The target was a putative CBS domain-containing protein from Rhodospirillales.

Target sequence: MKVSKFLKLHGMLLLTMHPDFTLAEAARRFAQPVGSRKFSLAVVTDVDDHVLGVLSLGDIAHALGKYEEKAAHMLVRDVMTTAITSCGVDDDLEDVLKRMAGTGIRHMPVLEGGKLSGLVARRDALEFLYQQASLDVAHLTDWLFRSDARY

Starting binder sequence: MSFLELWRKIRKVPKKKGRTISRGAYRRPDGSYVAFQIYDDNKKPVAVKAVMDEDGENVTVEEIDDKEAISELVSKV

Here is the predicted structure of the unmutated complex.
Amino acid sequence: MKVSKFLKLHGMLLLTMHPDFTLAEAARRFAQPVGSRKFSLAVVTDVDDHVLGVLSLGDIAHALGKYEEKAAHMLVRDVMTTAITSCGVDDDLEDVLKRMAGTGIRHMPVLEGGKLSGLVARRDALEFLYQQASLDVAHLTDWLFRSDARY
Amino acid sequence: MSFLELWRKIRKVPKKKGRTISRGAYRRPDGSYVAFQIYDDNKKPVAVKAVMDEDGENVTVEEIDDKEAISELVSKV
Repeated sequence: MKVSKFLKLHGMLLLTMHPDFTLAEAARRFAQPVGSRKFSLAVVTDVDDHVLGVLSLGDIAHALGKYEEKAAHMLVRDVMTTAITSCGVDDDLEDVLKRMAGTGIRHMPVLEGGKLSGLVARRDALEFLYQQASLDVAHLTDWLFRSDARY
Repeated sequence: MSFLELWRKIRKVPKKKGRTISRGAYRRPDGSYVAFQIYDDNKKPVAVKAVMDEDGENVTVEEIDDKEAISELVSKV
């Protein structure tokens, strides 16, 4: 299944930030998301949706430990991870999951034409594929017990 | 039309003050698609929501500035 089809069927919700946010602003976005949804990762983009990096709550915590009160005024660009791994909308979802497993990456930005188009969370993708496998088993069970089956 | 195409149509709406803070998309039980972007507009979140039917032929766009309506929208994902 293509990543684009997975995103279409599962839906997506992602947090984005500008690299010029202060860490205080970034922390507020993580602490007070819109609605009840909590985020552990933000994708850092410019105004044209080019992906510049990713920021995690761990990155903010590390900055606080290292720089103490100065951390709140640091910029997202100064703390974010820039060596990121991404995937394309036409990539195979299972291949993406294999890459995530091999690298320990739990979230992978999705690009289309070099711009941010979505996010694959490893847990969501695994749960989605598990649900699809369970439906396939149910359909096979119905086929096996139909009255017209010979074997 | 895909979520990605629907999301791109939302981007044609004039920029709001502040920066985009989240994006979401989901499929309704009737097969229609919803995509949205949420902006920080001077301390208040504002969402732009687009709805497209299953065939991608009818697209409606609305702006939502009610906090409870935005929370409900996010809960659908």

All structures and outcomes described here were computed, and none was measured experimentally.

## Variant 1

The L4Y + A25N + D40Y variant, set against the parent sequence (initially the starting binder), was predicted to bind equally well. In the binder's first helix, Y4 packed against target E112 and S117, which leucine had only grazed. In its first strand, N25 kept the backbone pairing with target M12 and added side-chain hydrogen bonds. In its second strand, Y40 traded a salt bridge to target R29 for packing on V34. Gains and losses may have cancelled, and the parent was retained.

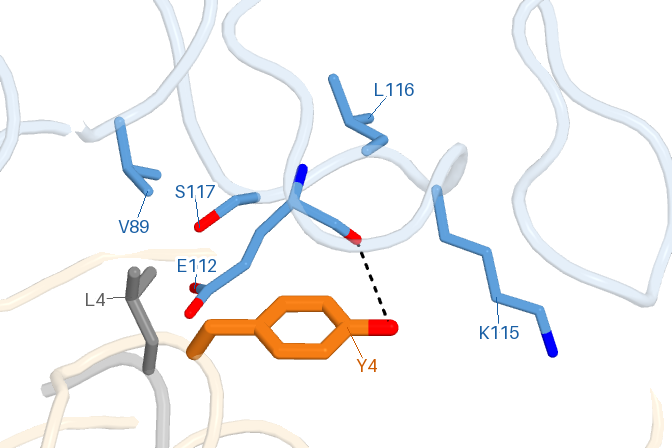
L4Y beside target V89, E112 and S117, with the old side chain gray, the new one orange and target residues blue. Dashes in these pictures mark polar contacts in a single prediction; some don't hold up in repeat predictions, and the text doesn't count them.

## Variant 2

The interface after F3I + F36Y + V74L + V77F was plausibly less stable, with no reliable pose predicted. In the parent, binder F3 lay against target L7 and K8, and F36 against L13. Near the binder's C-terminus, V74 met target V34 and R37, and V77 met M12 and L13. Reshaping these nonpolar contacts together may have spoiled their fit.

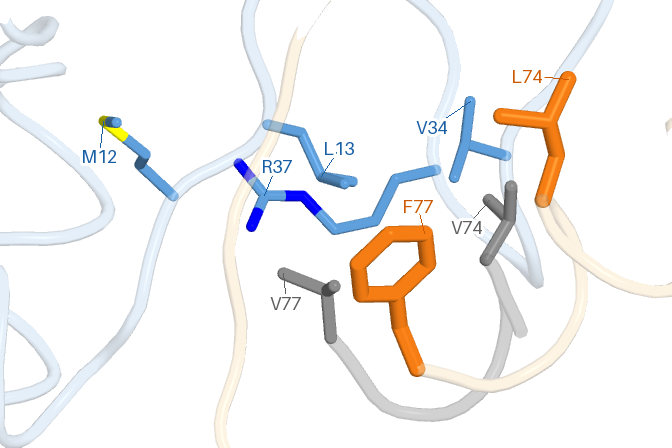
V77F and V74L with target M12, L13, V34 and R37.

## Variant 3

Predicted affinity after T20L + R23W + A25L + I70N stood below that of the parent sequence, and the binding mode was uncertain. Binder T20, R23 and A25 had hydrogen-bonded along the target strand at T16, L14 and M12, while I70 only brushed target V34. Tryptophan could not reproduce R23's salt bridge to target D49, but no single substitution could be blamed.

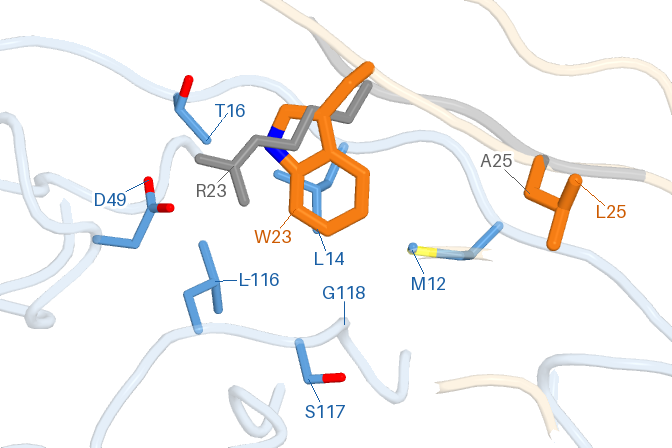
R23W and A25L near target M12, L14, T16 and D49.

## Variant 4

The predicted effect of R19L + R23G + I38N on binding was detrimental, and no dependable pose emerged. Binder R19 had rested on target H18, R23 on L14 and I38 on V34. Glycine removed a side chain and tends to destabilize strands, while asparagine put a polar group at a nonpolar contact. Either could have contributed.

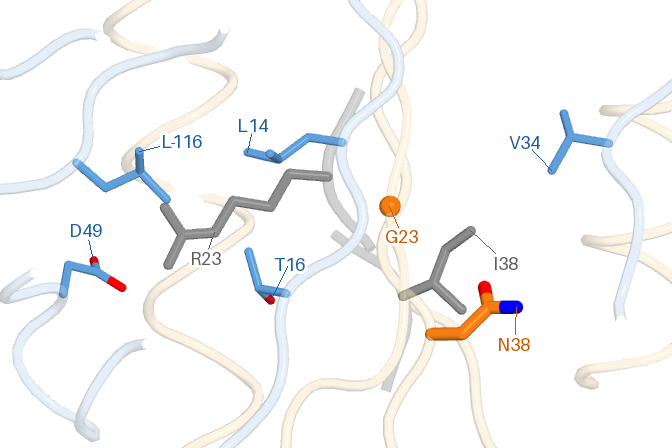
R23G and I38N near target L14, V34 and D49.

## Variant 5

For the K15R variant, the modelled interface bound no differently. Neither lysine nor arginine made a lasting target contact from this binder loop. An exchange that preserved charge at such a position apparently mattered little, and it was not kept.

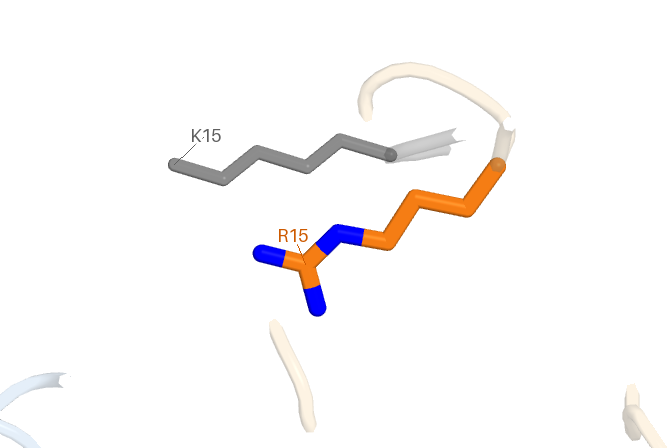
K15R with the old binder laid onto the new pose and no target residue close enough to draw.

## Variant 6

In the F36L variant, the binder's predicted hold on the target was weaker, and its placement became uncertain. F36, in the second strand, had packed against target L13. Leucine is also hydrophobic, so this lone substitution suggested that the ring's size or flat shape mattered, whether for covering L13 or for supporting the binder's fold.

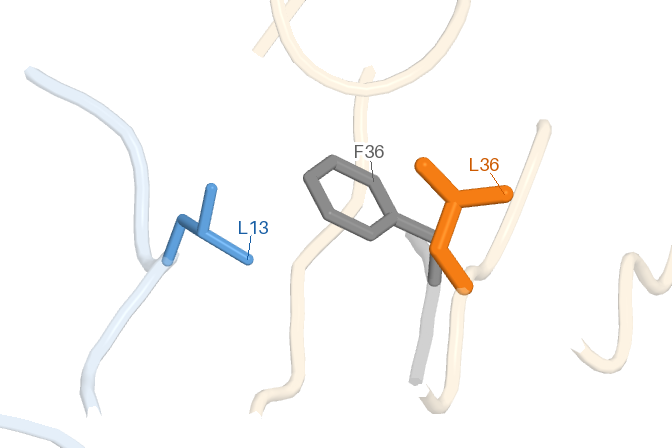
F36L beside target L13.

## Variant 7

The F36N + I38A + V74S variant, set against the parent sequence, was a weaker predicted binder, with no convincing pose. The original side chains had covered target L13, V34 and part of R37. Smaller or polar replacements probably left this surface poorly shielded from water, although the change at position 36 might have sufficed.

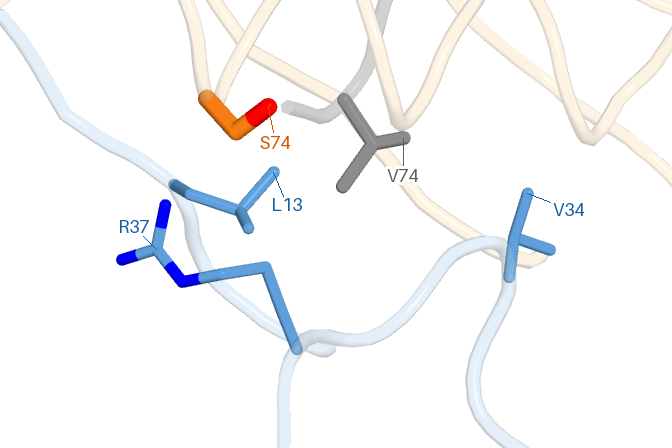
V74S near target L13, V34 and R37, with the variant laid onto the earlier design's pose.

## Variant 8

The modelled interface after R11K + Y26F + Y33L was plausibly as stable as before. K11, in the first helix, preserved the salt bridge to target D49 and hydrogen-bonded to the V47 backbone. Binder position 26 still only skimmed target G11, while L33 gave up tyrosine's packing on target K8, a contact that seemed dispensable here. The parent stayed in place.

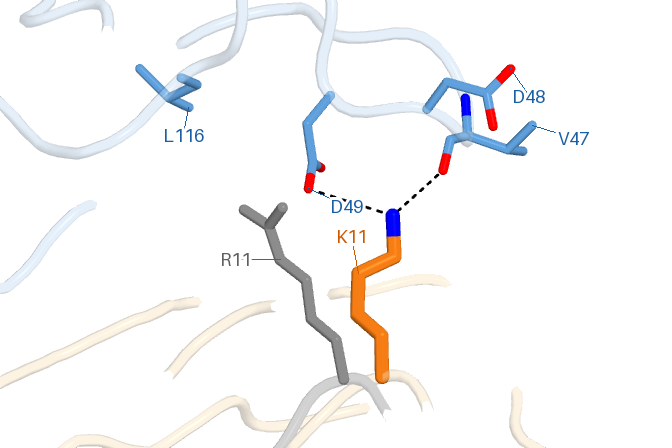
R11K beside target V47, D48 and D49.

## Variant 9

Computed affinity after L4R + R23K + A25E + D40E stood level with that of the parent sequence. Binder R4 formed salt bridges to target D90 and E112, and E25 packed on target L7 and M12. K23 and E40 maintained the bridges to target D49 and R29. The added ion pairs brought no net gain, perhaps because charged groups pay to shed water, and nothing was carried forward.

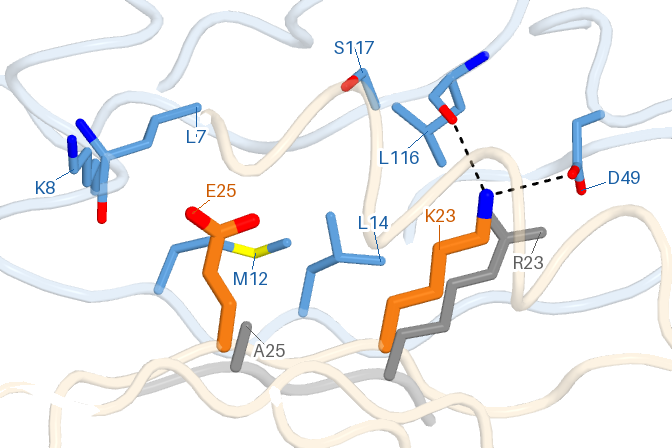
R23K and A25E with target L7, M12, L14 and D49.

## Variant 10

The predicted effect of S22M on binding was strongly favorable. In the binder's first strand, serine had scarcely reached target L14, L15 and T16. Methionine extended to target L13, V34 and F39, and its flexible, nonpolar chain probably filled a hydrophobic space left vacant by serine. Elsewhere, binder W7 and V74 gained hydrogen bonds to target S117 and R37. This variant became the parent sequence.

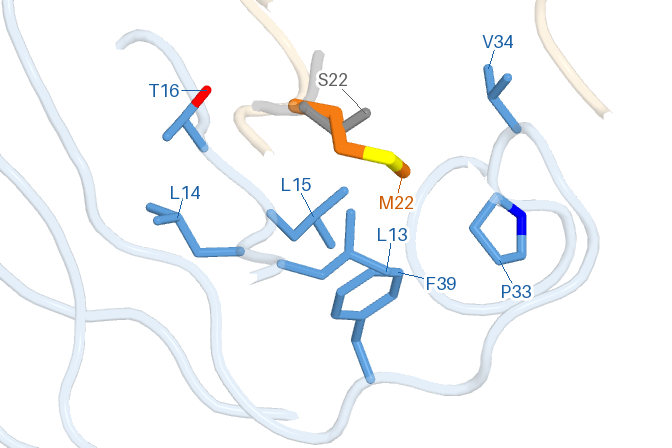
S22M among target L13, V34 and F39.

## Variant 11

For the M1P + I21M + E62S + A69E variant, the interface was predicted to bind no differently. Binder P1 kept a backbone hydrogen bond to target K8. M21 still paired with target T16 and packed on R29, though no longer on target F21. Binder positions 62 and 69 had no persistent target contact. With the backbone bonds intact, little changed, and the parent was retained.

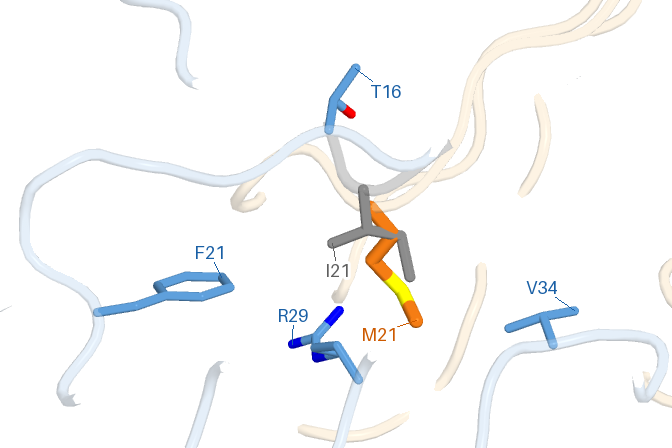
I21M near target T16, F21 and R29.

## Variant 12

In the W7F + A25P + K43R + I70V variant, the binder's predicted hold was much weaker, and no pose could be trusted. Proline lacks an amide hydrogen and fits strands poorly, so it may have broken position 25's pairing with target M12. Phenylalanine also lacked the ring NH with which W7 could bond to the target S117 backbone. Binder K43 and I70 had made little or no contact.

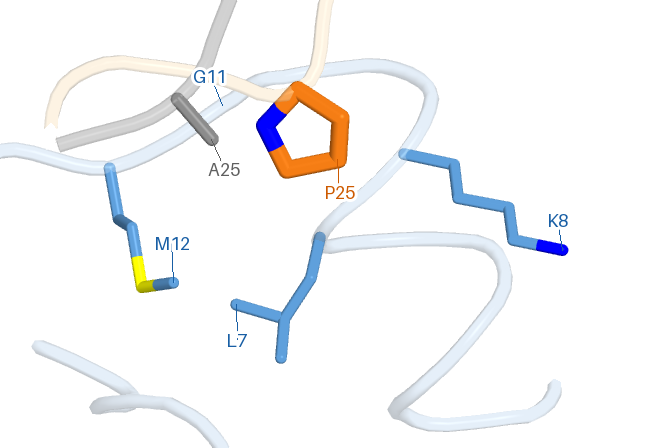
A25P beside target L7, K8, G11 and M12.

## Variant 13

The F3R variant, set against the parent sequence, was expected to be a weaker binder. In the first helix, phenylalanine had covered target L7, K8 and M12. Arginine kept only the L7 packing and added a hydrogen bond to the target S117 backbone. That bond apparently did not repay the loss of an aromatic surface.

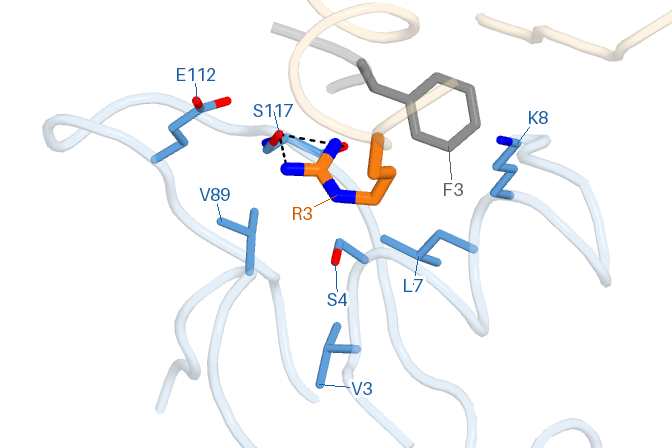
F3R near target L7, K8 and S117.

## Variant 14

The predicted interface after I21V + R27V + Y33I + D40E was plausibly less stable. Binder V21 preserved isoleucine's contacts, V27 and I33 packed on target K8, and E40 kept the salt bridge to target R29. Binder W7 lost its bond to target S117, and binder P45 its packing on V34, but the contacts offered no clear explanation.

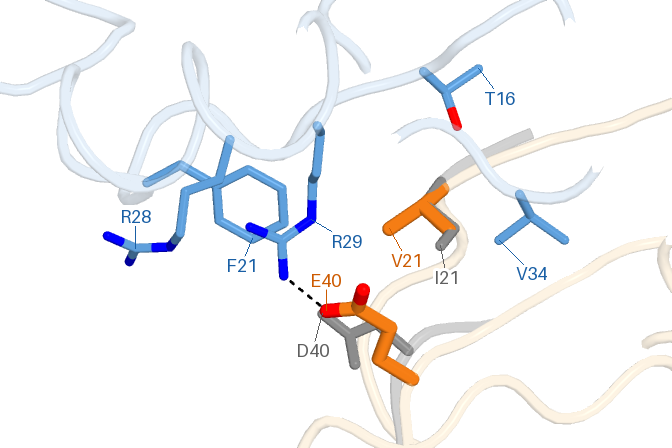
I21V and D40E near target T16, F21 and R29.

## Variant 15

Predicted affinity after F3Y + L4R + I21V + R23M stood above that of the parent sequence. Binder Y3 kept an aromatic ring on target K8 and M12, R4 formed a salt bridge to target E112, and V21 added a hydrogen bond to target T16. M23 surrendered the bridge to target D49 but packed across L14, T16 and L116, while binder R11 still engaged D49. Broader nonpolar coverage may have helped, though no substitution was isolated. All were carried into the new parent.

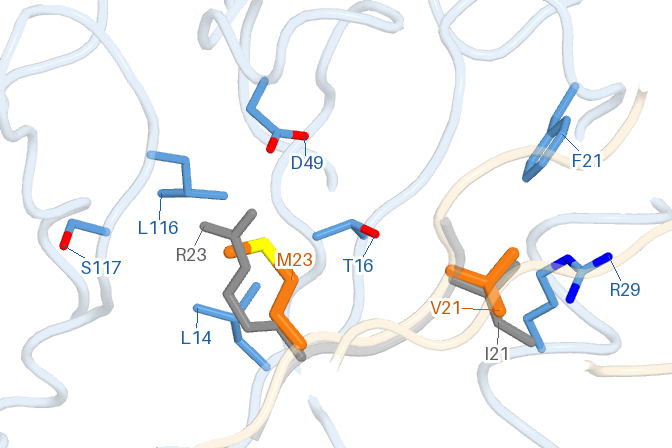
R23M and I21V with target L14, T16, F21, D49 and L116.

## Variant 16

The computed effect of R11Q on binding was neutral. Arginine had formed a salt bridge to target D49, packed on K115 and bonded to the L116 backbone. Glutamine only hydrogen-bonded to D49, but binder R4 shifted from target E112 to D49 and K115, possibly compensating. The parent kept R11.

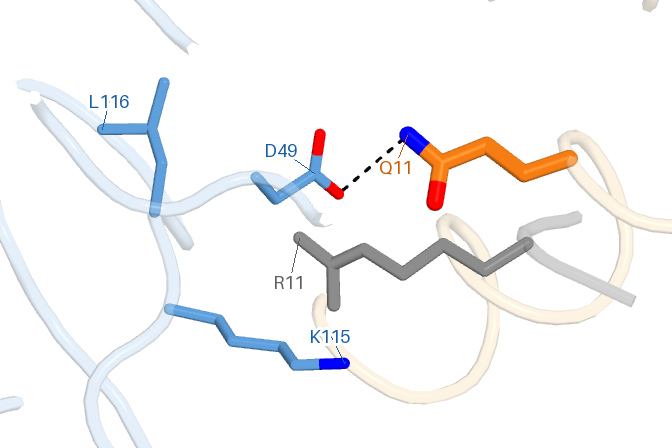
R11Q with target D49, K115 and L116.

## Variant 17

For the R11N + R19Y + V77E variant, the modelled interface bound far worse. The short N11 hardly reached target D49, and binder Y19 kept its packing but lost the hydrogen bond to target H18. The terminal E77 gained a salt bridge to target R37 but left M12, placing a charge beside the nonpolar L13. Any of these changes might have been costly.

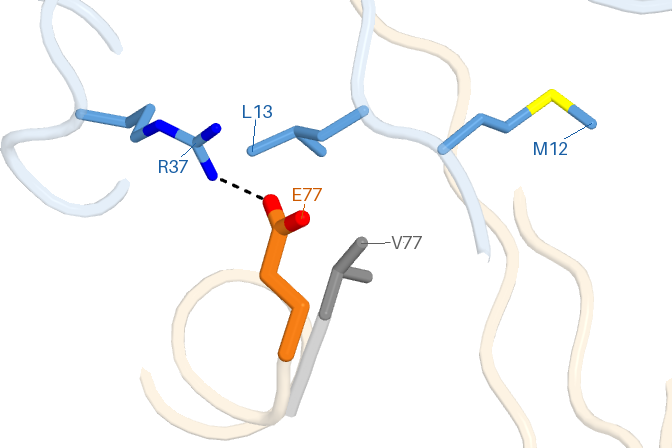
V77E near target M12, L13 and R37.

## Variant 18

In the A25M + D40E + S71D variant, the binder's predicted hold was stronger. M25 kept the backbone pairing with target M12 and extended its packing to L7 and K8. Binder E40 maintained the bridge to target R29, and D71, in the second helix, hydrogen-bonded to the target G35 backbone. The added packing and hydrogen bond were both plausible contributors, and all the substitutions were kept.

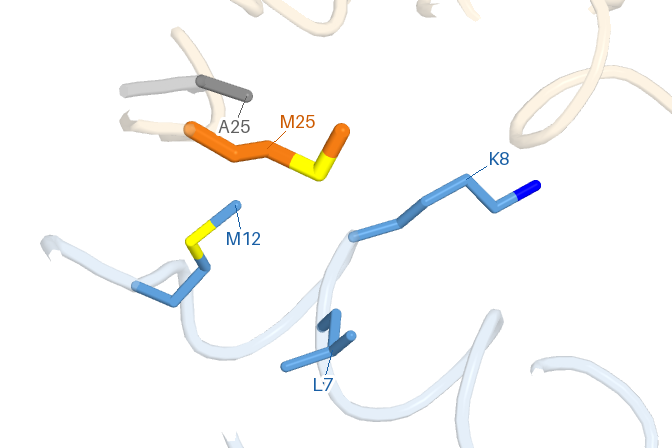
A25M against target L7, K8 and M12.

## The final design

The best design combined F3Y + L4R + I21V + S22M + R23M + A25M + D40E + S71D. It had a confidently modelled interface and was predicted to bind far better than the starting binder.

Final sequence: MSYRELWRKIRKVPKKKGRTVMMGMYRRPDGSYVAFQIYEDNKKPVAVKAVMDEDGENVTVEEIDDKEAIDELVSKV

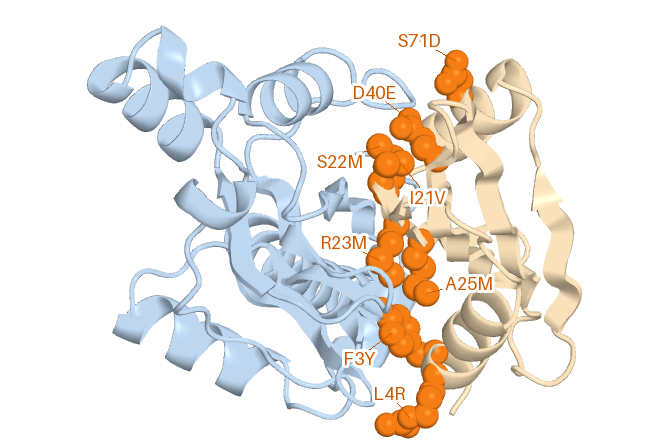
The final complex, with the target pale blue, the binder pale orange and side chains that differ from the start as orange spheres.

## What the target favored

The predictions favored a binder strand paired through positions 21, 23 and 25 with target T16, L14 and M12. The clearest gain came from methionine at binder position 22, against target L13, V34 and F39. Methionines at 23 and 25 also belonged to improved variants, though neither was tested alone. Single substitutions supported aromatic rings at binder positions 3 and 36, facing target L7 and K8 and target L13, respectively.

Around this core, the favored design kept binder W7, V74 and V77 on target M12 and L13. It set R4 against target D90 and E112, R11 against D49, and E40 against R29. These charges appeared more negotiable, since glutamine served at position 11 and extra salt bridges did not ensure a gain.

The predictions argued against arginine at position 3 and leucine at 36. Less certainly, because other substitutions accompanied them, they discouraged glycine or proline in the pairing strand and small or polar replacements at positions 38, 74 and 77.